# Side-chain changes in a nanobody against a bacterial toxin

The target was a bacterial toxin: MIANLLEVNQIKLSIQSKKNEVINFLEKLNAILCDNDFNADTDIILIRKKKKKEEEPFSTPYTLLDLDYDVSDVINRLKELTLEEYAETLIDKDDLNPPLLFVFGKELKEKQIYVKVKVKGNRRKHVLCVSFHYAKEKMSFPYA

The starting nanobody was: EVQLVESGGGLVQAGGSLRLSCVASGIDYNLKAMAWYRQPPGNERDWVATIFGEYIFYADSVKGRFTVSRDNAKNTLYLQMNSLEPEDTATYYCWDLIREIWGQGTLVTVSS

Structure prediction before any mutation:
Amino acid sequence: MIANLLEVNQIKLSIQSKKNEVINFLEKLNAILCDNDFNADTDIILIRKKKKKEEEPFSTPYTLLDLDYDVSDVINRLKELTLEEYAETLIDKDDLNPPLLFVFGKELKEKQIYVKVKVKGNRRKHVLCVSFHYAKEKMSFPYA
Amino acid sequence: EVQLVESGGGLVQAGGSLRLSCVASGIDYNLKAMAWYRQPPGNERDWVATIFGEYIFYADSVKGRFTVSRDNAKNTLYLQMNSLEPEDTATYYCWDLIREIWGQGTLVTVSS
Repeated sequence: MIANLLEVNQIKLSIQSKKNEVINFLEKLNAILCDNDFNADTDIILIRKKKKKEEEPFSTPYTLLDLDYDVSDVINRLKELTLEEYAETLIDKDDLNPPLLFVFGKELKEKQIYVKVKVKGNRRKHVLCVSFHYAKEKMSFPYA
Repeated sequence: EVQLVESGGGLVQAGGSLRLSCVASGIDYNLKAMAWYRQPPGNERDWVATIFGEYIFYADSVKGRFTVSRDNAKNTLYLQMNSLEPEDTATYYCWDLIREIWGQGTLVTVSS
């Protein structure tokens, strides 16, 4: 019996998107966030995933509490994302059909914030912010 | 702006084969994150396959029969379809996962 076979399914699959692809993503992201009809209750979802105790300082709930951030603060930081802050593009191994996940690193004072975000939806697009937390390891930026 | 143009569709008998092409045009693009979808007559689009970096994933209904490949020199994504069945009848689309754009589609009809 192979009890640990599922550990392979946790491997992130990553590519480096080209500059114009990241710029295109940022334009789509800001088209939603800066729309005159933007509604934070429907147009953005912020995932607040808890982590194990030793990784808790690198979780979204912990980070938001430590920063005293609400959703509006997160929205403002997402509006500020730049090409130079881009790190990588990910696909969820368990969901091969969705829009891709874009990873950015945002410097806030003396700490680096790991931001993982995508744009979802068919007719009405919305922002899904999957991660907004202190980075566990130093991030690299291919276009900095 | 990238544009995607599919071709290679047509009428084929069950058990036959077709090779679809998706040509990407535009400046400074790559084929690292692409997918094939199909839309059977009167139905929603169904996922067929995804290529992401060096990884390729297939829907269960096409595994072993369909093969995705790419030729970066020609900016072309391919779908080799073997052992075709009438249920494979659909308009086939390529999809750019990064830019989220569709091609125009190419019709595949598999007769019994």

Let us begin with the site, numbering each chain sequentially rather than by an antibody scheme. The toxin offered a hydrophobic patch around L13, I15, L90, I91 and L100, and a polar stretch running from S17 and K18 into a helix bearing N20, E21, N24 and K28. The nanobody's CDR2 covered the patch, CDR3 reached the helix, and CDR1 lay by toxin I15, K18 and N20.

Every structure here was modelled, and every effect on binding was computed from those models, not measured. Each round started from the best design so far, which I will call the reference.

1. D28Y in CDR1 and F52Y in CDR2 were together predicted to be severely damaging. D28 had formed a salt bridge with toxin K18, and F52 had sat in the hydrophobic patch. Losing the charge or burying a hydroxyl could have been costly, but the variant could not be placed reliably, and neither substitution was tested alone.

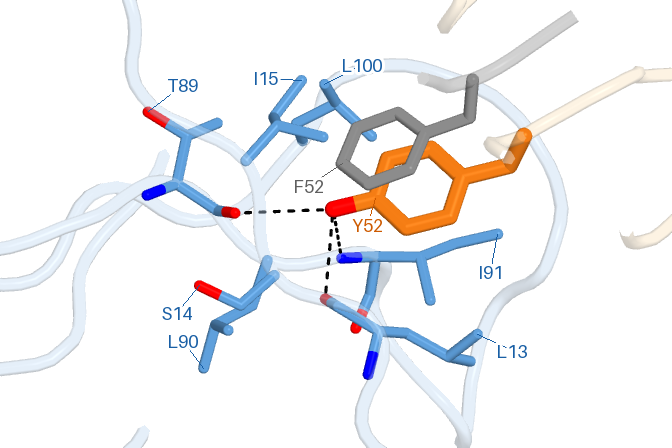
F52Y is shown by toxin L13, I15, I91 and L100, with the old side chain gray, the new one orange and toxin residues blue. These views use one predicted model apiece and draw its polar contacts as dashes; the discussion ignores those that don't recur across predictions.

2. I98Y in CDR3 was predicted to be deleterious. The isoleucine had rested against toxin E21 and L100. With tyrosine, no dependable binding geometry emerged, so contacts could not explain the loss, and the starting design remained the reference.

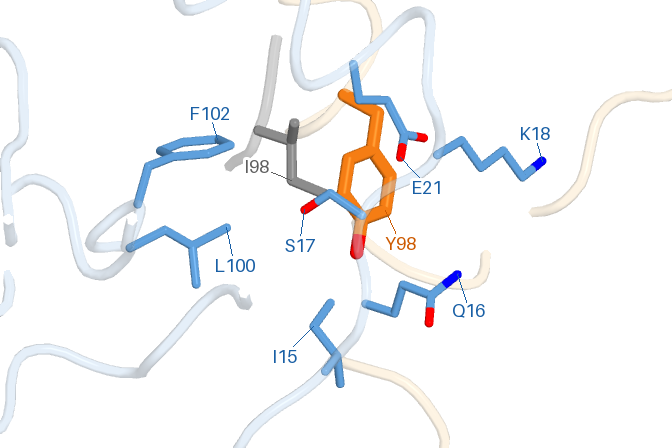
I98Y is shown among toxin S17, K18, E21, L100 and F102.

3. K32N in CDR1 was predicted to be beneficial and became the reference. The lysine had leaned on toxin I15, whereas asparagine only grazed I15 and Q16. Taking a charge away from a hydrophobic residue may have helped. Meanwhile, toxin K28 gained a salt bridge to nanobody E100, and its backbone hydrogen bond moved from nanobody R99 to I98.

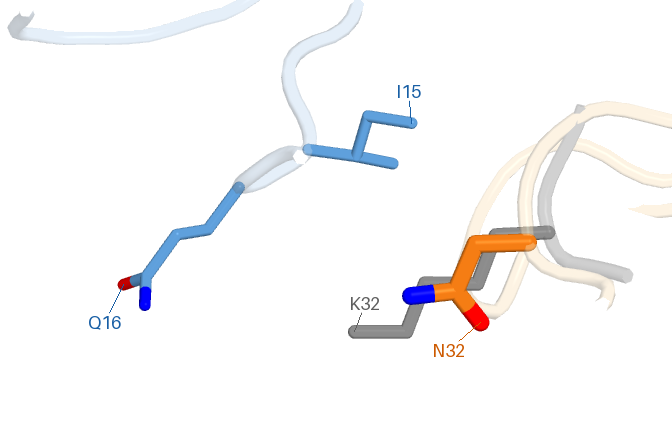
K32N is shown beside toxin I15 and Q16.

4. With N32Y and I98K, predicted affinity was far lower, and the pair was dropped. N32 had scarcely met the toxin, while I98 had contacted its E21, L100 and K28. Perhaps the ring crowded the interface, or lysine was unwelcome near toxin L100, but without a trustworthy model of the complex both remained guesses.

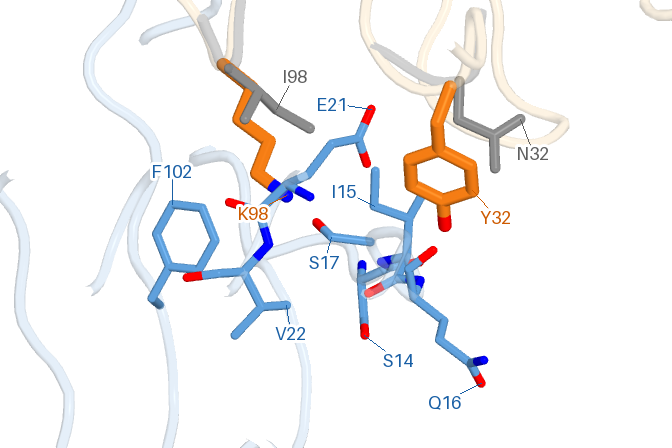
N32Y and I98K are laid onto the earlier design's pose, near toxin I15, Q16, E21 and F102.

5. R99W in CDR3 was predicted to be advantageous and was carried forward. Arginine had made a hydrogen bond to toxin N20 and a salt bridge to E21; tryptophan instead lay across N20, E21 and N24. Notice that these are all polar residues. A broad ring covering the helix apparently outweighed an exposed charge pair, for which water competes.

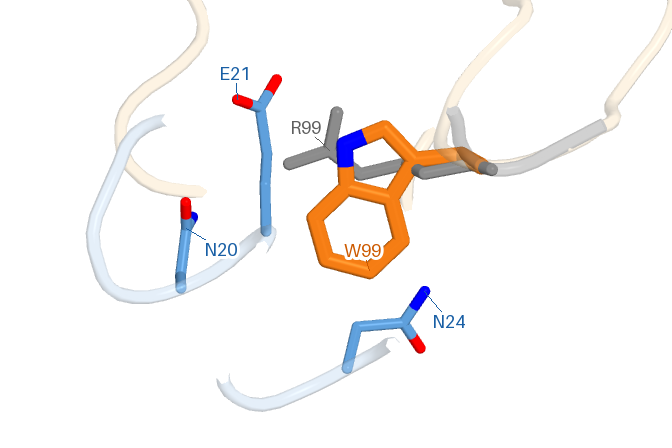
R99W is shown against toxin N20, E21 and N24.

6. I98Y, tried on this new reference, was predicted to be beneficial and was kept. Tyrosine preserved the contacts with toxin E21 and L100, reached F102, and hydrogen-bonded to S17 and E21, with backbone hydrogen bonds to N24 and K28. Nanobody N32 gained a hydrogen bond to toxin E21, although D28 lost its salt bridge. Why the reversal from round 2? Only K32N and R99W had intervened, so one or both presumably helped accommodate the ring.

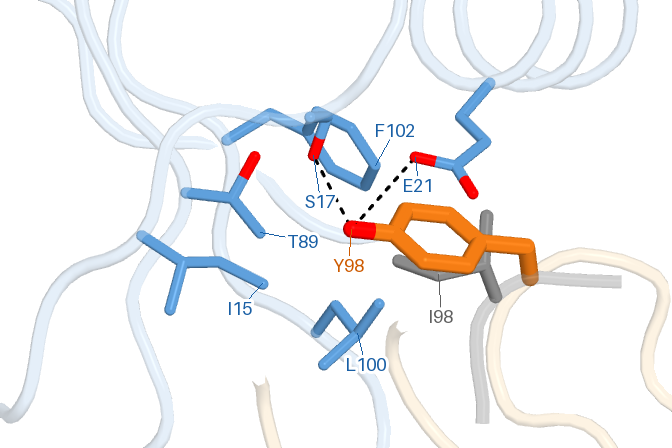
I98Y is shown with toxin S17, E21, L100 and F102.

7. Y55F in CDR2 was predicted to be neutral, leaving the reference unchanged. Tyrosine had touched toxin L13 and I15, and phenylalanine kept only L13. The hydroxyl seemed to contribute little, as did the bond from nanobody N32 to toxin E21, which also disappeared.

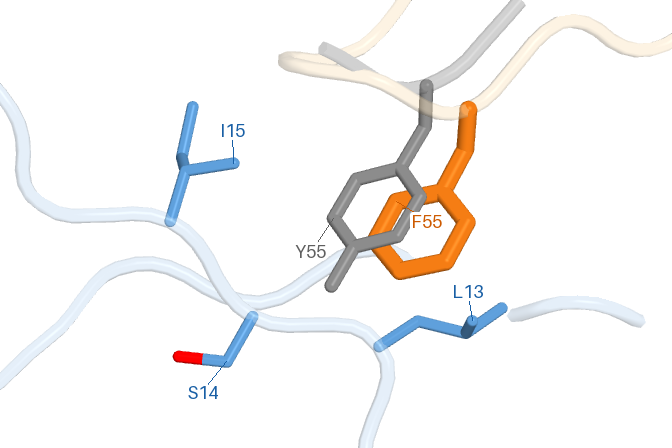
Y55F is shown beside toxin L13, S14 and I15.

8. F52M, with L97I in CDR3, was predicted to be tolerated, but offered no gain and was not kept. Methionine, flexible and hydrophobic, reproduced the ring's contacts except for toxin T89. I97 stayed against toxin L100 and added P98. Gains and losses elsewhere may have balanced out.

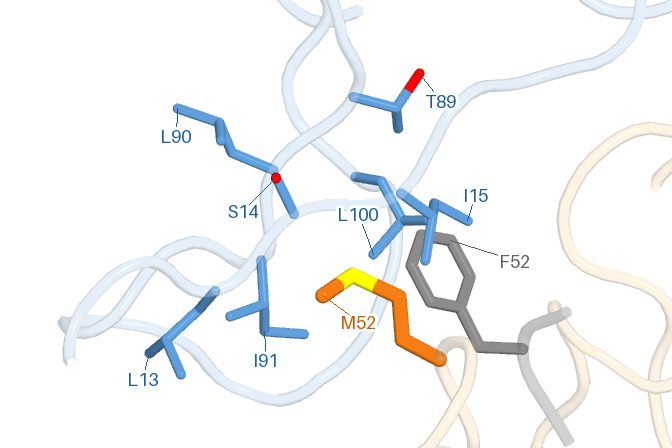
F52M is shown among toxin L13, I15, T89, I91 and L100.

9. D28G, with F57W in CDR2, gave higher predicted affinity, and both entered the reference. Glycine gave up a backbone hydrogen bond to toxin N20 and made no lasting contact. Tryptophan retained phenylalanine's contacts with toxin L13 and K93 and extended to I91. Fuller coverage of the hydrophobic patch was a plausible cause, but the credit belonged to the pair.

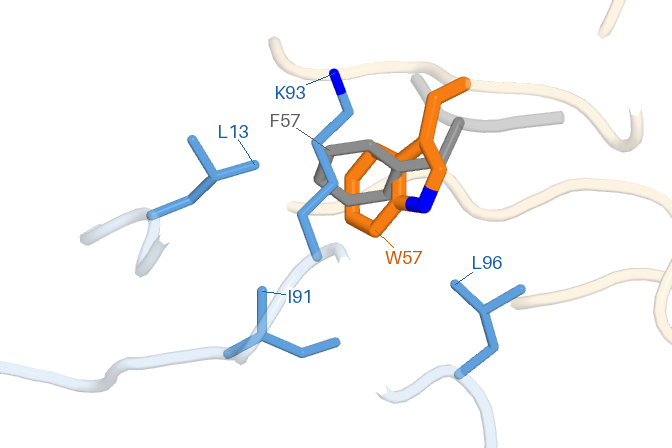
F57W is shown with toxin L13, I91, K93 and L96.

10. Y98F was predicted to be strongly deleterious. The ring still met toxin E21, L100 and F102, but the hydrogen bonds to S17 and E21 vanished, as did the backbone bonds to N24 and K28. Nanobody N32 and E100 also lost their links to the helix. The hydroxyl, it seemed, had anchored a wider polar network, and tyrosine stayed.

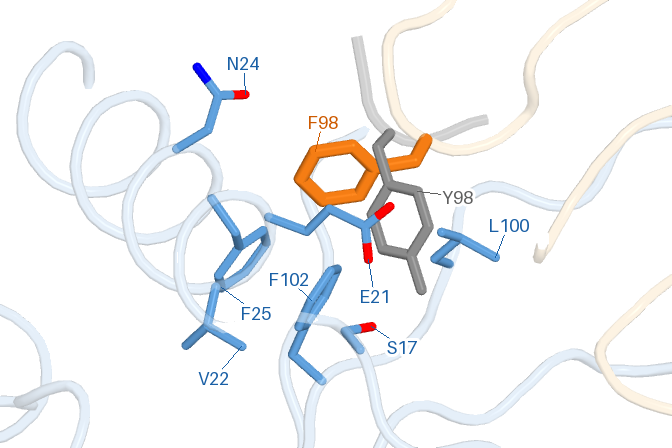
Y98F is shown among toxin S17, E21, N24, L100 and F102.

11. Y55N was predicted to be neutral and was not adopted. Like phenylalanine earlier, asparagine held on to toxin L13 and let go of I15. That a small amide served about as well suggested that this position did not need a ring.

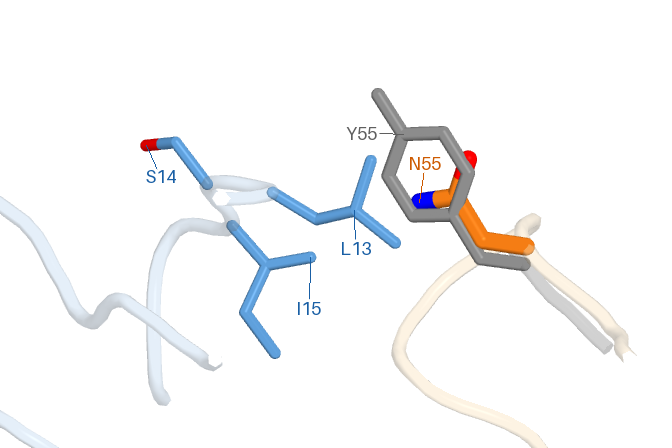
Y55N is shown next to toxin L13, S14 and I15.

12. For F52L, predicted affinity was much lower, so the reference stood. Leucine kept toxin I15, I91 and L100 but lost L13, S14, T89 and L90, and the nanobody shifted on the toxin. Compare methionine in round 8: hydrophobicity alone was apparently insufficient, and the shorter, branched leucine probably could not span the patch.

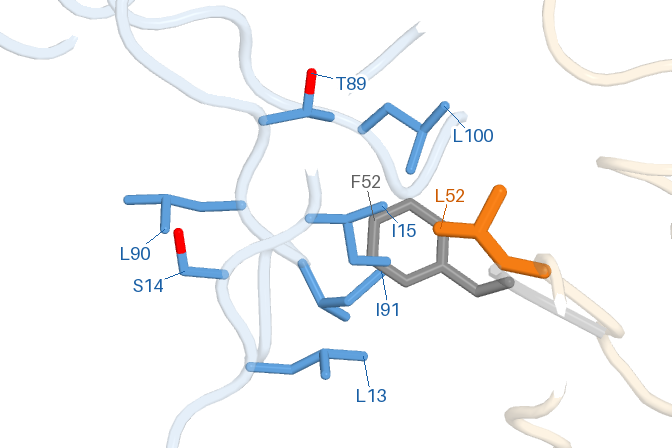
F52L is shown with toxin L13, S14, I15, T89, L90, I91 and L100.

13. N30S in CDR1, combined with Y55F, was predicted to be tolerated, without displacing the reference. N30 had only brushed toxin K18 and E21; serine settled against K18 and hydrogen-bonded to E21. F55 this time retained both toxin L13 and I15. An extra hydrogen bond in the model thus brought no evident gain.

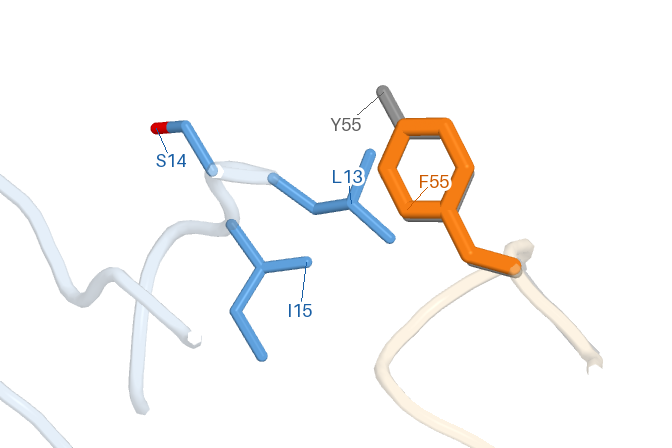
Y55F is shown alongside toxin L13, S14 and I15.

14. W99R was predicted to be highly damaging and was discarded. Where tryptophan had covered toxin E21 and N24, arginine merely skimmed N20 and K28, without recovering its original salt bridge. Nanobody N32, Y98 and E100 all lost polar contacts with the helix, suggesting that the tryptophan had also steadied its neighbours.

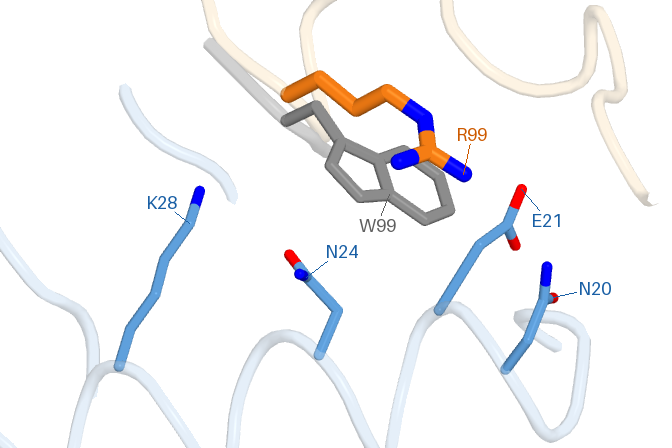
W99R is shown by toxin N20, E21, N24 and K28.

15. Y98H was predicted to be neutral, and the reference kept its tyrosine. Histidine lost toxin F102 and the hydrogen bonds to E21 and K28, but preserved the hydrogen bond to S17 and the backbone bond to N24. Phenylalanine had kept neither, so a ring able to bond to S17 looked like the important feature.

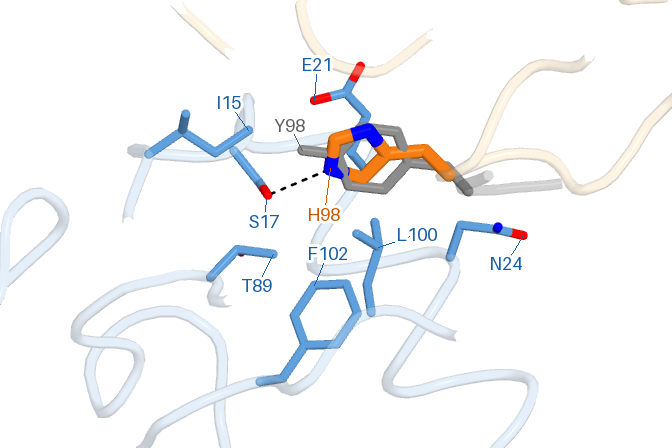
Y98H is shown among toxin S17, E21, N24, L100 and F102.

The best design overall was the reference from round 9, carrying D28G, K32N, F57W, I98Y and R99W. Its predicted affinity was far higher than that of the start, and its interface was modelled with confidence.

Its sequence was: EVQLVESGGGLVQAGGSLRLSCVASGIGYNLNAMAWYRQPPGNERDWVATIFGEYIWYADSVKGRFTVSRDNAKNTLYLQMNSLEPEDTATYYCWDLYWEIWGQGTLVTVSS

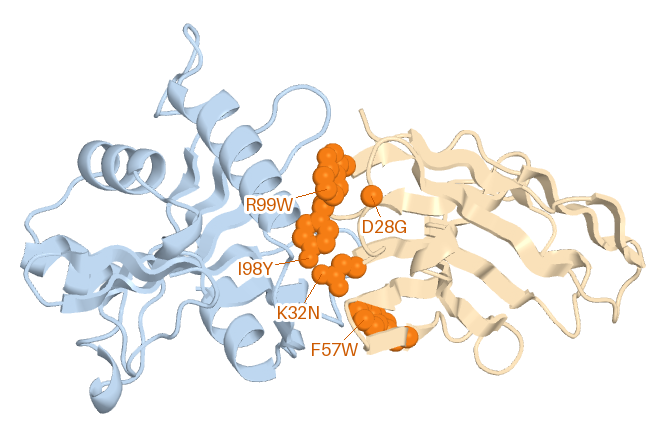
The whole final complex is shown with the toxin pale blue, the nanobody pale orange and the side chains that differ from the start as orange spheres.

So what did this toxin want from a binder? Over the hydrophobic patch, the predictions favored a nonpolar side chain with reach at nanobody position 52: phenylalanine, or methionine as tested alongside L97I. They also favored tryptophan at 57 together with glycine at 28. Toward the helix, they favored tryptophan at 99 and a hydrogen-bonding ring at 98, tyrosine or histidine, both accepted with N32 and W99 already in place. Asparagine was preferred to lysine at 32, while position 55 was permissive. Framework Y37 and W47 against toxin L96, and nanobody E100 paired with toxin K28 and K125, supported the modelled interface but were never varied.

The predictions argued against leucine at 52, phenylalanine at 98 and arginine at 99, and against the pairs D28Y with F52Y and N32Y with I98K. Overall, they favored broad coverage of both the patch and the helix, with a polar ring anchored at toxin S17 between them.